# An antibody Fv against a Chloroflexota carbonic anhydrase

The starting design was an antibody Fv set against a mostly helical surface of a carbonic anhydrase from Chloroflexota. All structures and binding effects described here were computed, and none was measured.

Target sequence: MAQSDTPPMNYTQALARLIEGNRRYVAMRQQYPRQTLAHRQILLEGQRPFAAVLSCSDSRVPSELIFDQGLGDLFVVRIAGHVPSPLVLGSLEFAVHSLEVPLVMVVGHSQCGAVSAVIKGETMPGHIHRLTEVLQPAVDAVRTLPGDLLDNAIRESSRMTVGYLLEQSPILRQAVEEDRIKVVPAYYSLKDGSVEVLP

Starting design: VH: EVQLVQSGAEVKKPGASVKVSCKASGYTYDYFFIHWVRQAPGQGLEWIGGIYFHNGSTFYRRKFQGRVTMTADTSTSTVYMELSSLRSEDTAVYYCARERVMSTYYLGYWGQGTLVTVSS VL: DVQVTQSPSSLSASVGDRVTITCRSSQSLSYGDGKNKFSWYLHKPGKAPQLLIYEVSKRASGVPDRFSGSGSGTDFTLTISSLQPEDFATYYCQQYYKGQITFGQGTKVEIK

Here is the predicted structure of the unmutated complex.
Amino acid sequence: MAQSDTPPMNYTQALARLIEGNRRYVAMRQQYPRQTLAHRQILLEGQRPFAAVLSCSDSRVPSELIFDQGLGDLFVVRIAGHVPSPLVLGSLEFAVHSLEVPLVMVVGHSQCGAVSAVIKGETMPGHIHRLTEVLQPAVDAVRTLPGDLLDNAIRESSRMTVGYLLEQSPILRQAVEEDRIKVVPAYYSLKDGSVEVLP
Amino acid sequence: EVQLVQSGAEVKKPGASVKVSCKASGYTYDYFFIHWVRQAPGQGLEWIGGIYFHNGSTFYRRKFQGRVTMTADTSTSTVYMELSSLRSEDTAVYYCARERVMSTYYLGYWGQGTLVTVSS
Amino acid sequence: DVQVTQSPSSLSASVGDRVTITCRSSQSLSYGDGKNKFSWYLHKPGKAPQLLIYEVSKRASGVPDRFSGSGSGTDFTLTISSLQPEDFATYYCQQYYKGQITFGQGTKVEIK
Repeated sequence: MAQSDTPPMNYTQALARLIEGNRRYVAMRQQYPRQTLAHRQILLEGQRPFAAVLSCSDSRVPSELIFDQGLGDLFVVRIAGHVPSPLVLGSLEFAVHSLEVPLVMVVGHSQCGAVSAVIKGETMPGHIHRLTEVLQPAVDAVRTLPGDLLDNAIRESSRMTVGYLLEQSPILRQAVEEDRIKVVPAYYSLKDGSVEVLP
Repeated sequence: EVQLVQSGAEVKKPGASVKVSCKASGYTYDYFFIHWVRQAPGQGLEWIGGIYFHNGSTFYRRKFQGRVTMTADTSTSTVYMELSSLRSEDTAVYYCARERVMSTYYLGYWGQGTLVTVSS
Repeated sequence: DVQVTQSPSSLSASVGDRVTITCRSSQSLSYGDGKNKFSWYLHKPGKAPQLLIYEVSKRASGVPDRFSGSGSGTDFTLTISSLQPEDFATYYCQQYYKGQITFGQGTKVEIK
């Protein structure tokens, strides 16, 4: 099938498309869109992703699968703990500036090993400690809240990452101020497969 | 530009309480900590505690546990620090401060300071 | 609680002198993140503290290049390469660890 001829998508439409794809995933009614040989050949002319997704590298959290999207649909950045860094910033800036994606979603997930390690106070070898140190403020921010500490910290780390991206990237910040994009935090449940956009 | 503006000077008697306000402006997202730091005459800087503005979660230095209460009002963009059972040793300039970069704990934005005098 | 020991507690110097101030943390911060969670402040009476150095060695905006920071592990240094009249003040190091902020006790730099 030829690439869509629909008008350029705005961030409201992009979010609705992600949510609808996730609903299909949760209901086990995946359509497996845009995975054919013909579609691969169309993409030789370029990509037009409708959203960028920053999520954990956890093997259980593959963006295209959980949102039921196909080749060329998403610009994906995966890093353990969905933590920001200069290279993550550069990747997301490329998606917004050069590919003109209207939506950036930061997806934390339940049972995140990186956040769990921070809570346990584990000393991590090599460069792994850099992941846990970036996540420490999220644990600190929710320590006195009622409820499950791990779940609260994961949700807050998604929010803090959004704040960080907008504070540290003039490109992303200007795009939000000009109402060209949204950058939103989200939470993926491993148990039921749902993605919840966080307030 | 992030700005922090504090309430005015206070004179209190021993045993009383004081509540100092810190109004923040110039931010987009409220995912930051506000810290309180004081300096008594002839002394160095002393961290009292902090509050995460978004949800009101607090961390206090052990020395102040039980005497300090910090609260946040997101509707007015204001943080409050209340110190009870005041002693003459609590006479100090009290500063609120915010991280220059969210989630980094480098205090780049400071309020103007509030002098609290505790005298009989 | 993390302890941070700052030395000297005071020093006298002349305009143009090189000044070195050190801090030692009771907590090792090897693997670079100790460098990222250590900062230096300048404080003059009647004014709010001013951030000078963050992430061990990065100068804050507007801070002259005569100020430099270095260090790793538990030992950190602030250097003023050529002291100016406006640099006579008290200097504080700061460390963050697990939700706690700790200042050194301060170094008063006085005119000789």

Binder residues carry H: (heavy chain) or L: (light chain), and target residues have no prefix. Numbering is sequential along each chain.

The heavy chain dominated the interface. H:Tyr31, H:Phe33 and H:Tyr52 gathered around Met160, while H:Asn55 and H:Ser57 hydrogen-bonded to the Ala141 backbone. H:Arg98 formed a salt bridge with Glu167, and both H:Tyr105 and L:Tyr96 hydrogen-bonded to Asp140. Each trial modified the best design so far, called the template, and was compared with it.

## 1. H:Tyr105Asn

H:Tyr105Asn in CDR-H3 brought a predicted loss and was dropped. The tyrosine had rested on Pro137 and hydrogen-bonded to Asp140, whereas asparagine only grazed the proline. It was probably too short to serve both partners.

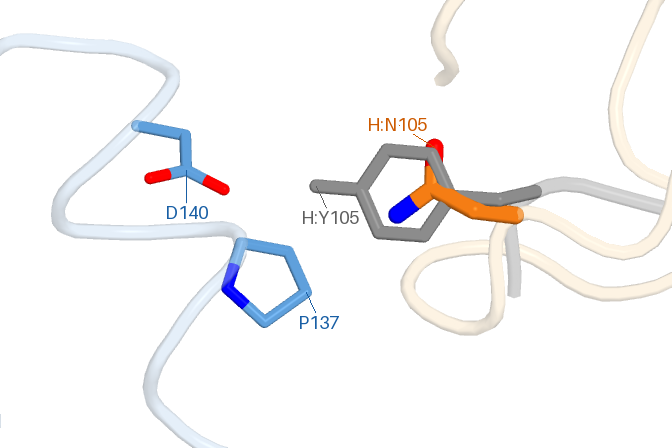
H:Tyr105Asn beside Pro137 and Asp140, with the old side chain gray, the new one orange and target residues blue. The close-ups each come from a single predicted structure, whose polar contacts are dashed; the text goes by what most predictions agree on, which may be fewer bonds.

## 2. H:Ser57Asn and H:Thr104His

Together, H:Ser57Asn and H:Thr104His gave a predicted gain, and both entered the template. In CDR-H2, H:Asn57 kept serine's hydrogen bonds to Thr144 and the Ala141 backbone, while its packing moved from Ala141 to Leu145. In CDR-H3, H:His104 lay against Glu133 and hydrogen-bonded to its backbone, where threonine had made no lasting contact. The pose also shifted, bringing H:His54 against Arg159. This trial alone could not apportion the credit.

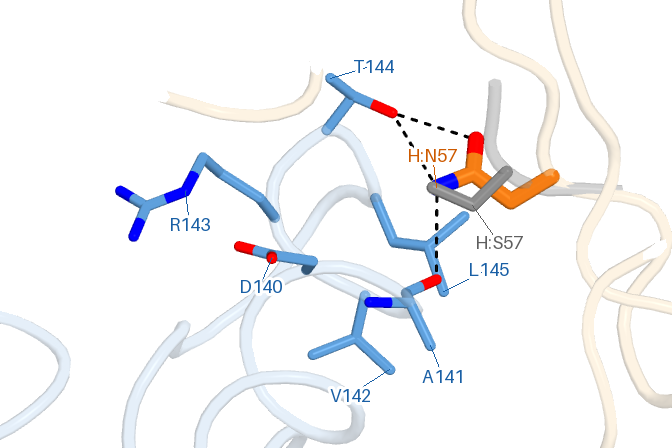
H:Ser57Asn beside Ala141, Thr144 and Leu145.

## 3. H:Tyr27Phe and H:Tyr31Phe

Removing two CDR-H1 hydroxyls with H:Tyr27Phe and H:Tyr31Phe left predicted binding about the same, so the template stood. H:Phe27 lost the tyrosine's contact with Leu166, while H:Phe31 stayed on Arg159 and Met160 and added Val162. These effects may have been small or may have cancelled.

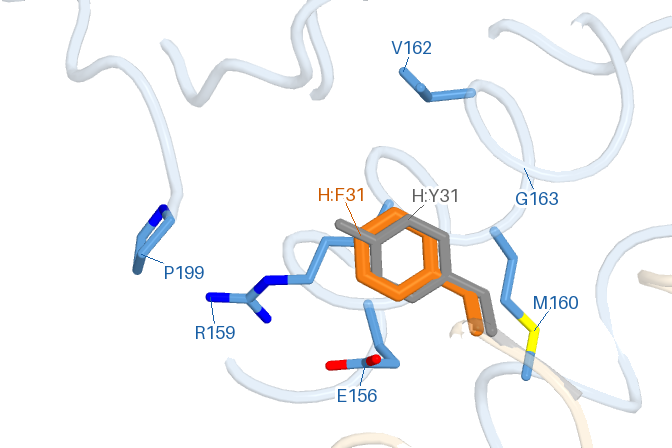
H:Tyr31Phe beside Arg159, Met160 and Val162.

## 4. H:Tyr29Phe and H:His104Gln

The variant with H:Tyr29Phe and H:His104Gln was expected to be a weaker binder and was set aside. H:Phe29 preserved the packing against Val162 and Leu166, but H:Gln104 only brushed Glu133 and lacked histidine's hydrogen bond. The contacts pointed toward the glutamine, although the two changes were not separated.

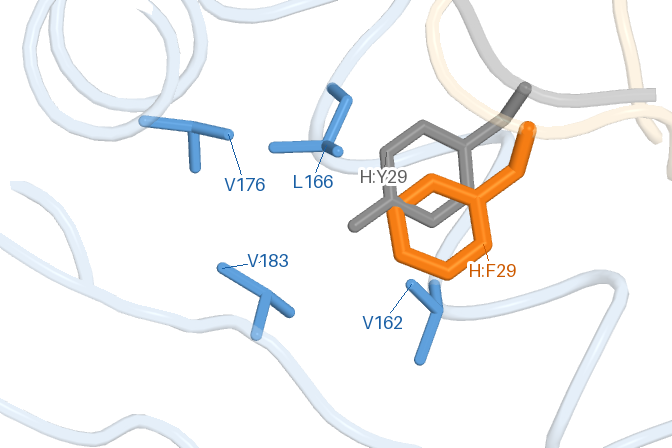
H:Tyr29Phe beside Val162 and Leu166.

## 5. H:Asn57Ser

The reversion H:Asn57Ser made little predicted difference, and the template kept asparagine. Serine held the hydrogen bond to the Ala141 backbone but gave up Thr144 and Leu145. Those two contacts therefore seemed dispensable, and H:His104 was the likelier source of the gain in trial 2.

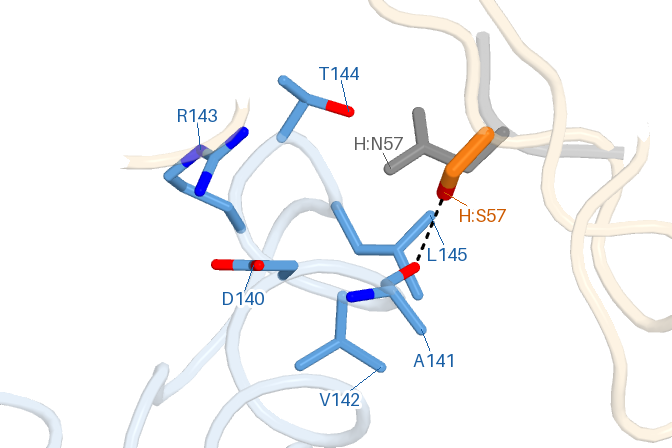
H:Asn57Ser beside Ala141, Thr144 and Leu145.

## 6. H:Tyr29Asp and H:Tyr31Phe

Pairing H:Tyr29Asp with H:Tyr31Phe led to a predicted loss, and neither was kept. H:Phe31 still met Arg159 and Met160, but H:Asp29 abandoned Val162 and Leu166 and merely skimmed Gly163. A short, charged side chain was probably a poor substitute for a ring on this nonpolar patch.

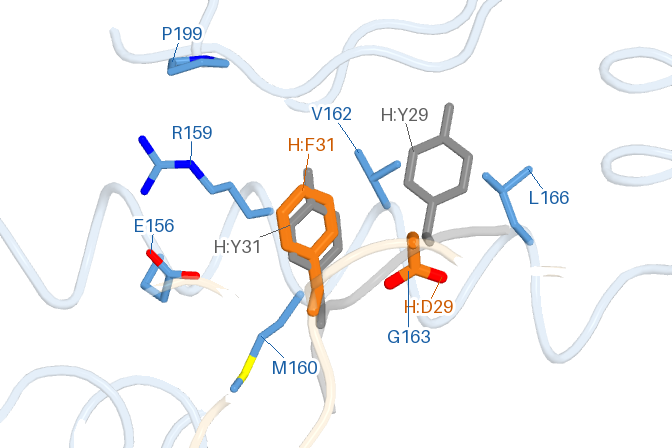
H:Tyr29Asp and H:Tyr31Phe beside Arg159, Met160, Val162 and Leu166.

## 7. H:Tyr31Glu and H:His54Glu

H:Tyr31Glu and H:His54Glu caused a large predicted loss and were discarded. Both rings had leaned on Arg159, and the tyrosine also on Met160. The variant could not be placed reliably, so its contacts were unknown. Glutamate might seem a natural partner for arginine, but this site apparently valued ring packing over opposite charge.

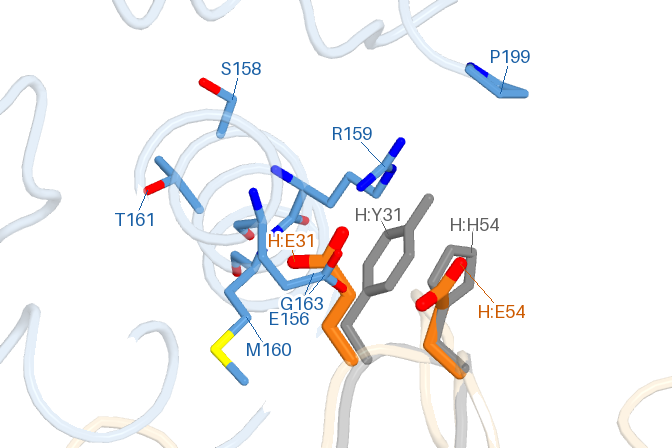
H:Tyr31Glu and H:His54Glu, laid onto the template's pose, beside Glu156, Arg159 and Met160.

## 8. H:Asn57Gln and L:Gly32Gln

With H:Asn57Gln and L:Gly32Gln, predicted binding held level, and the template was retained. H:Gln57 kept the hydrogen bond to Thr144 and lay along Ala141, Thr144 and Leu145, perhaps offsetting its lost bond to the Ala141 backbone. In CDR-L1, glycine's main-chain hydrogen bond with Met124 gave way to a glancing contact with Thr123.

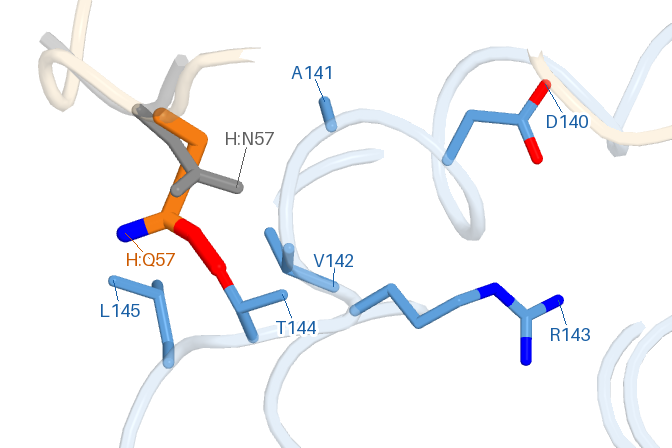
H:Asn57Gln beside Ala141, Thr144 and Leu145.

## 9. H:Asn55Val and H:Arg98Tyr

The Fv carrying H:Asn55Val and H:Arg98Tyr was expected to be a much weaker binder and was rejected. No dependable pose emerged. Valine's side chain cannot replace asparagine's hydrogen bond to the Ala141 backbone, nor tyrosine the salt bridge to Glu167, so either change or both could have been responsible.

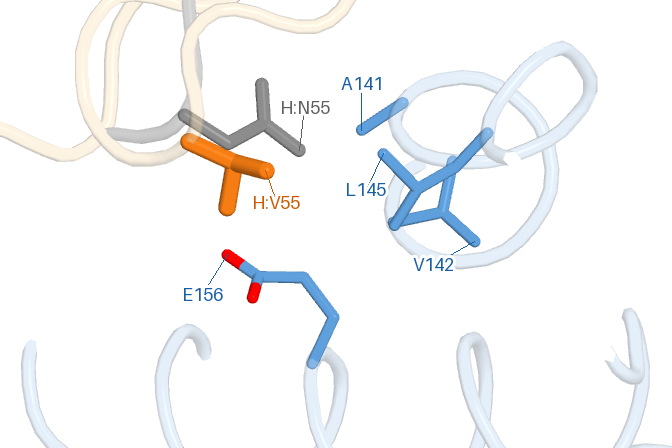
H:Asn55Val beside Ala141, Val142, Leu145 and Glu156.

## 10. H:Tyr31Phe

On its own, H:Tyr31Phe was predicted to be neutral and was not adopted. The ring kept Arg159 and Met160 and also reached Val162. The hydroxyl thus appeared unnecessary, which implicated H:Tyr29Asp in the loss of trial 6.

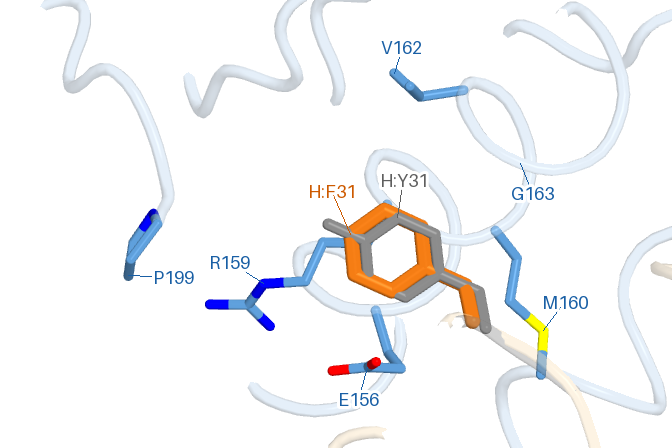
H:Tyr31Phe beside Arg159, Met160 and Val162.

## 11. H:Asn57Asp

H:Asn57Asp produced a predicted loss, so asparagine stayed. Aspartate kept the hydrogen bond to Thr144 but lost Leu145 and the bond to the Ala141 backbone. Unlike serine, asparagine and glutamine, it cannot donate a side-chain hydrogen bond, and its charge may have been unwelcome near Asp140.

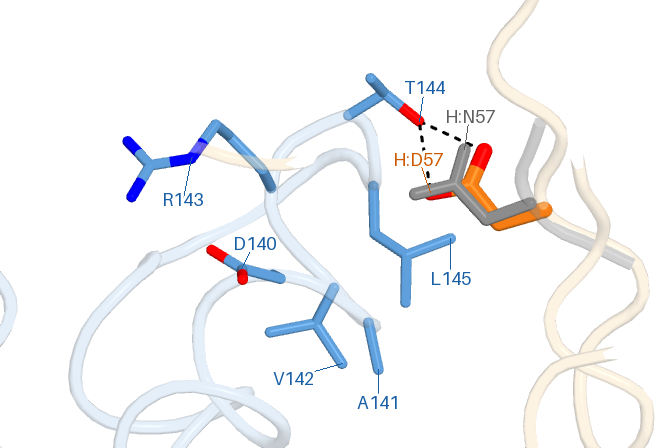
H:Asn57Asp beside Asp140, Ala141, Thr144 and Leu145.

## 12. H:Phe33Val and H:Arg100Asn

Combining H:Phe33Val with H:Arg100Asn gave a large predicted loss, and both were dropped. H:Phe33 had spanned Pro137, Ala141 and Met160, whereas H:Arg100 had only grazed Glu167. Losing the ring was the more plausible cause, but the paired changes and an uncertain pose left this unresolved.

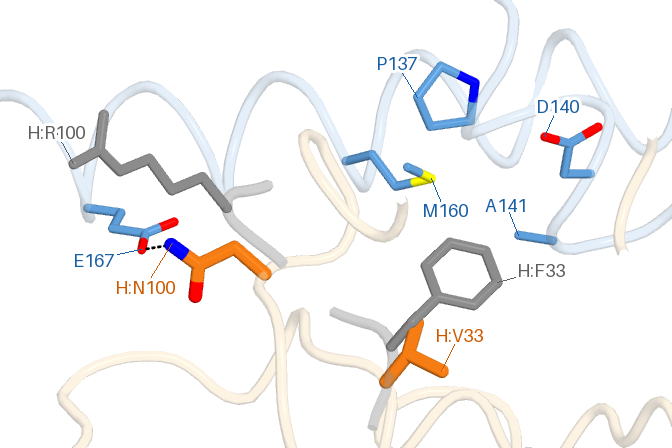
H:Phe33Val and H:Arg100Asn beside Pro137, Ala141, Met160 and Glu167.

## 13. H:Arg98Lys

H:Arg98Lys scarcely moved predicted binding, and arginine remained in the template. Lysine also formed a salt bridge with Glu167, suggesting that the positive charge mattered more than the group carrying it.

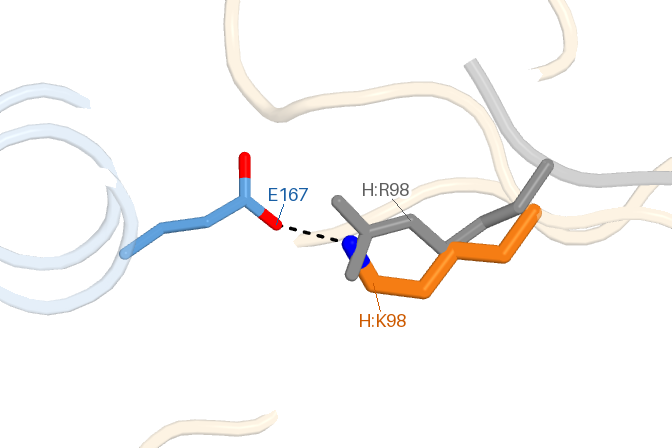
H:Arg98Lys beside Glu167.

## 14. L:Lys35Arg

In CDR-L1, L:Lys35Arg yielded no clear predicted gain or loss and was not kept. Lysine had only brushed His129 and Glu133, and arginine made no persistent contact. There was probably little at stake at this edge of the interface.

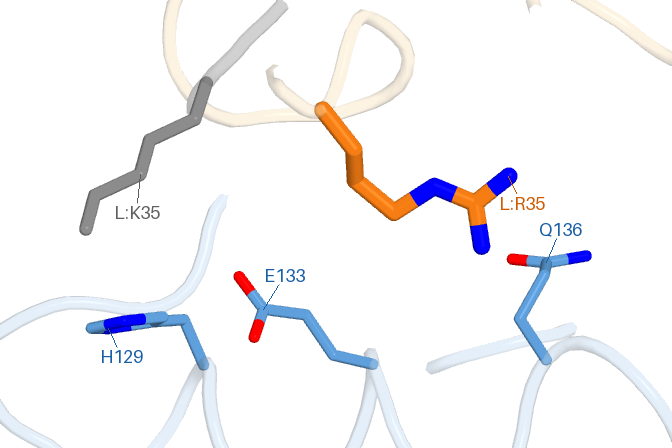
L:Lys35Arg beside His129, Glu133 and Gln136.

## 15. L:Gly99Leu

The L:Gly99Leu variant was expected to be a stronger binder and became the template. Glycine at this CDR-L3 position had made no lasting contact, while leucine settled against Asp140. The added surface probably explained the gain, since even a charged residue offers carbon atoms for packing.

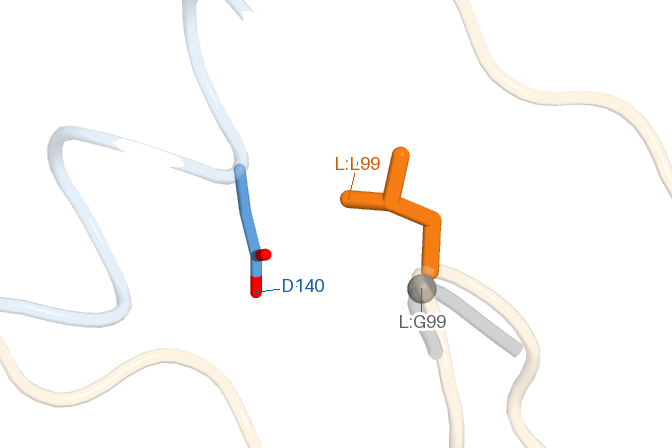
L:Gly99Leu beside Asp140.

## 16. H:Gly108Pro and L:Tyr97Asp

H:Gly108Pro in CDR-H3 and L:Tyr97Asp in CDR-L3 brought a predicted gain, and both were carried forward. Neither position steadily touched the target before or after, so contacts did not explain the result. Proline may have stiffened its loop, but neither change was tested alone.

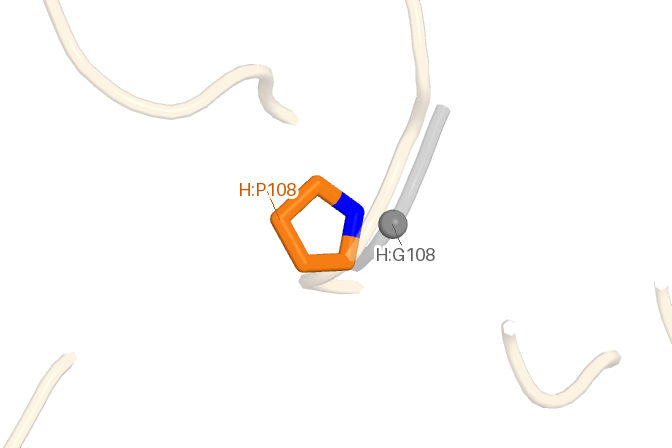
H:Gly108Pro, with no target residue close enough to be drawn.

## 17. H:Tyr52Ser and H:Arg98Ser

H:Tyr52Ser with H:Arg98Ser resulted in a large predicted loss, leaving the template as it was. H:Tyr52 had covered Ala141, Glu156 and Met160 and hydrogen-bonded to Glu156, while H:Arg98 had paired with Glu167. The variant had no trustworthy pose. Serine presumably lacked the reach of one and the charge of the other, though their separate costs were unknown.

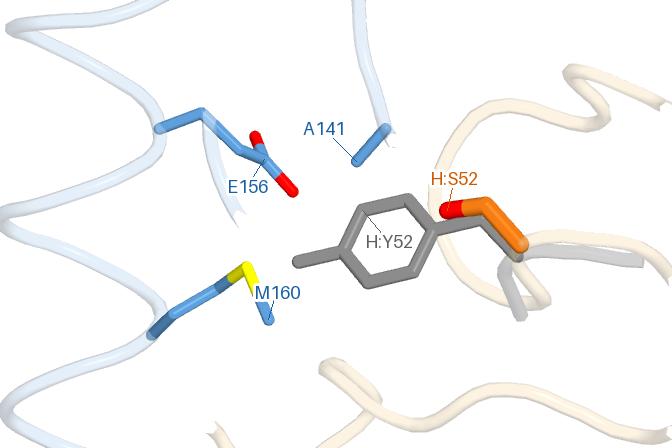
H:Tyr52Ser beside Ala141, Glu156 and Met160.

## The final design and the target's preferences

The best design came from trial 16 and was expected to be a much stronger binder than the start. It carried H:Ser57Asn, H:Thr104His, H:Gly108Pro, L:Tyr97Asp and L:Gly99Leu, and its interface was modelled with confidence.

Final design: VH: EVQLVQSGAEVKKPGASVKVSCKASGYTYDYFFIHWVRQAPGQGLEWIGGIYFHNGNTFYRRKFQGRVTMTADTSTSTVYMELSSLRSEDTAVYYCARERVMSHYYLPYWGQGTLVTVSS VL: DVQVTQSPSSLSASVGDRVTITCRSSQSLSYGDGKNKFSWYLHKPGKAPQLLIYEVSKRASGVPDRFSGSGSGTDFTLTISSLQPEDFATYYCQQYDKLQITFGQGTKVEIK

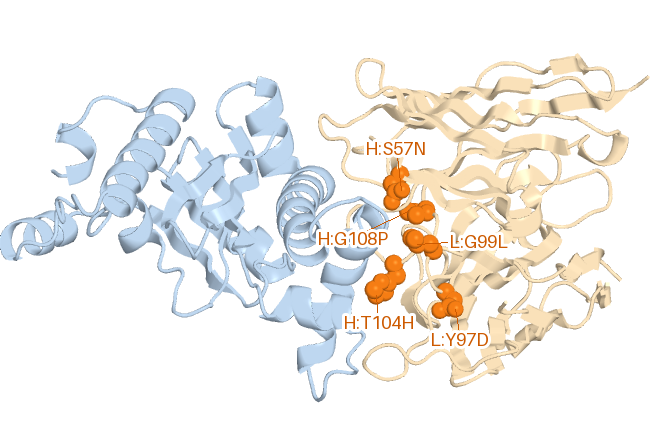
The final complex, with the target pale blue, the binder pale orange and side chains that differ from the start as orange spheres.

The predictions favored aromatic and nonpolar cover for the helix bearing Met160. H:Tyr31, H:Phe33, H:Tyr52, H:Val101 and H:Met102 surrounded that methionine, with H:His54 on Arg159 and H:Tyr29 on Leu166. Phenylalanine served equally well at H:31.

Among polar contacts, they favored arginine or lysine at H:98 opposite Glu167, and a neutral hydrogen-bonding side chain at H:57, alongside H:Asn55 on the Ala141 backbone. Leucine was preferred to glycine at L:99. Histidine appeared useful at H:104, although its Glu133 contact did not persist in the final model.

The predictions disfavored aspartate at H:29 or H:57 and asparagine at H:105. The largest predicted losses came from paired changes that removed a ring beside Met160, the positive charge facing Glu167, or both.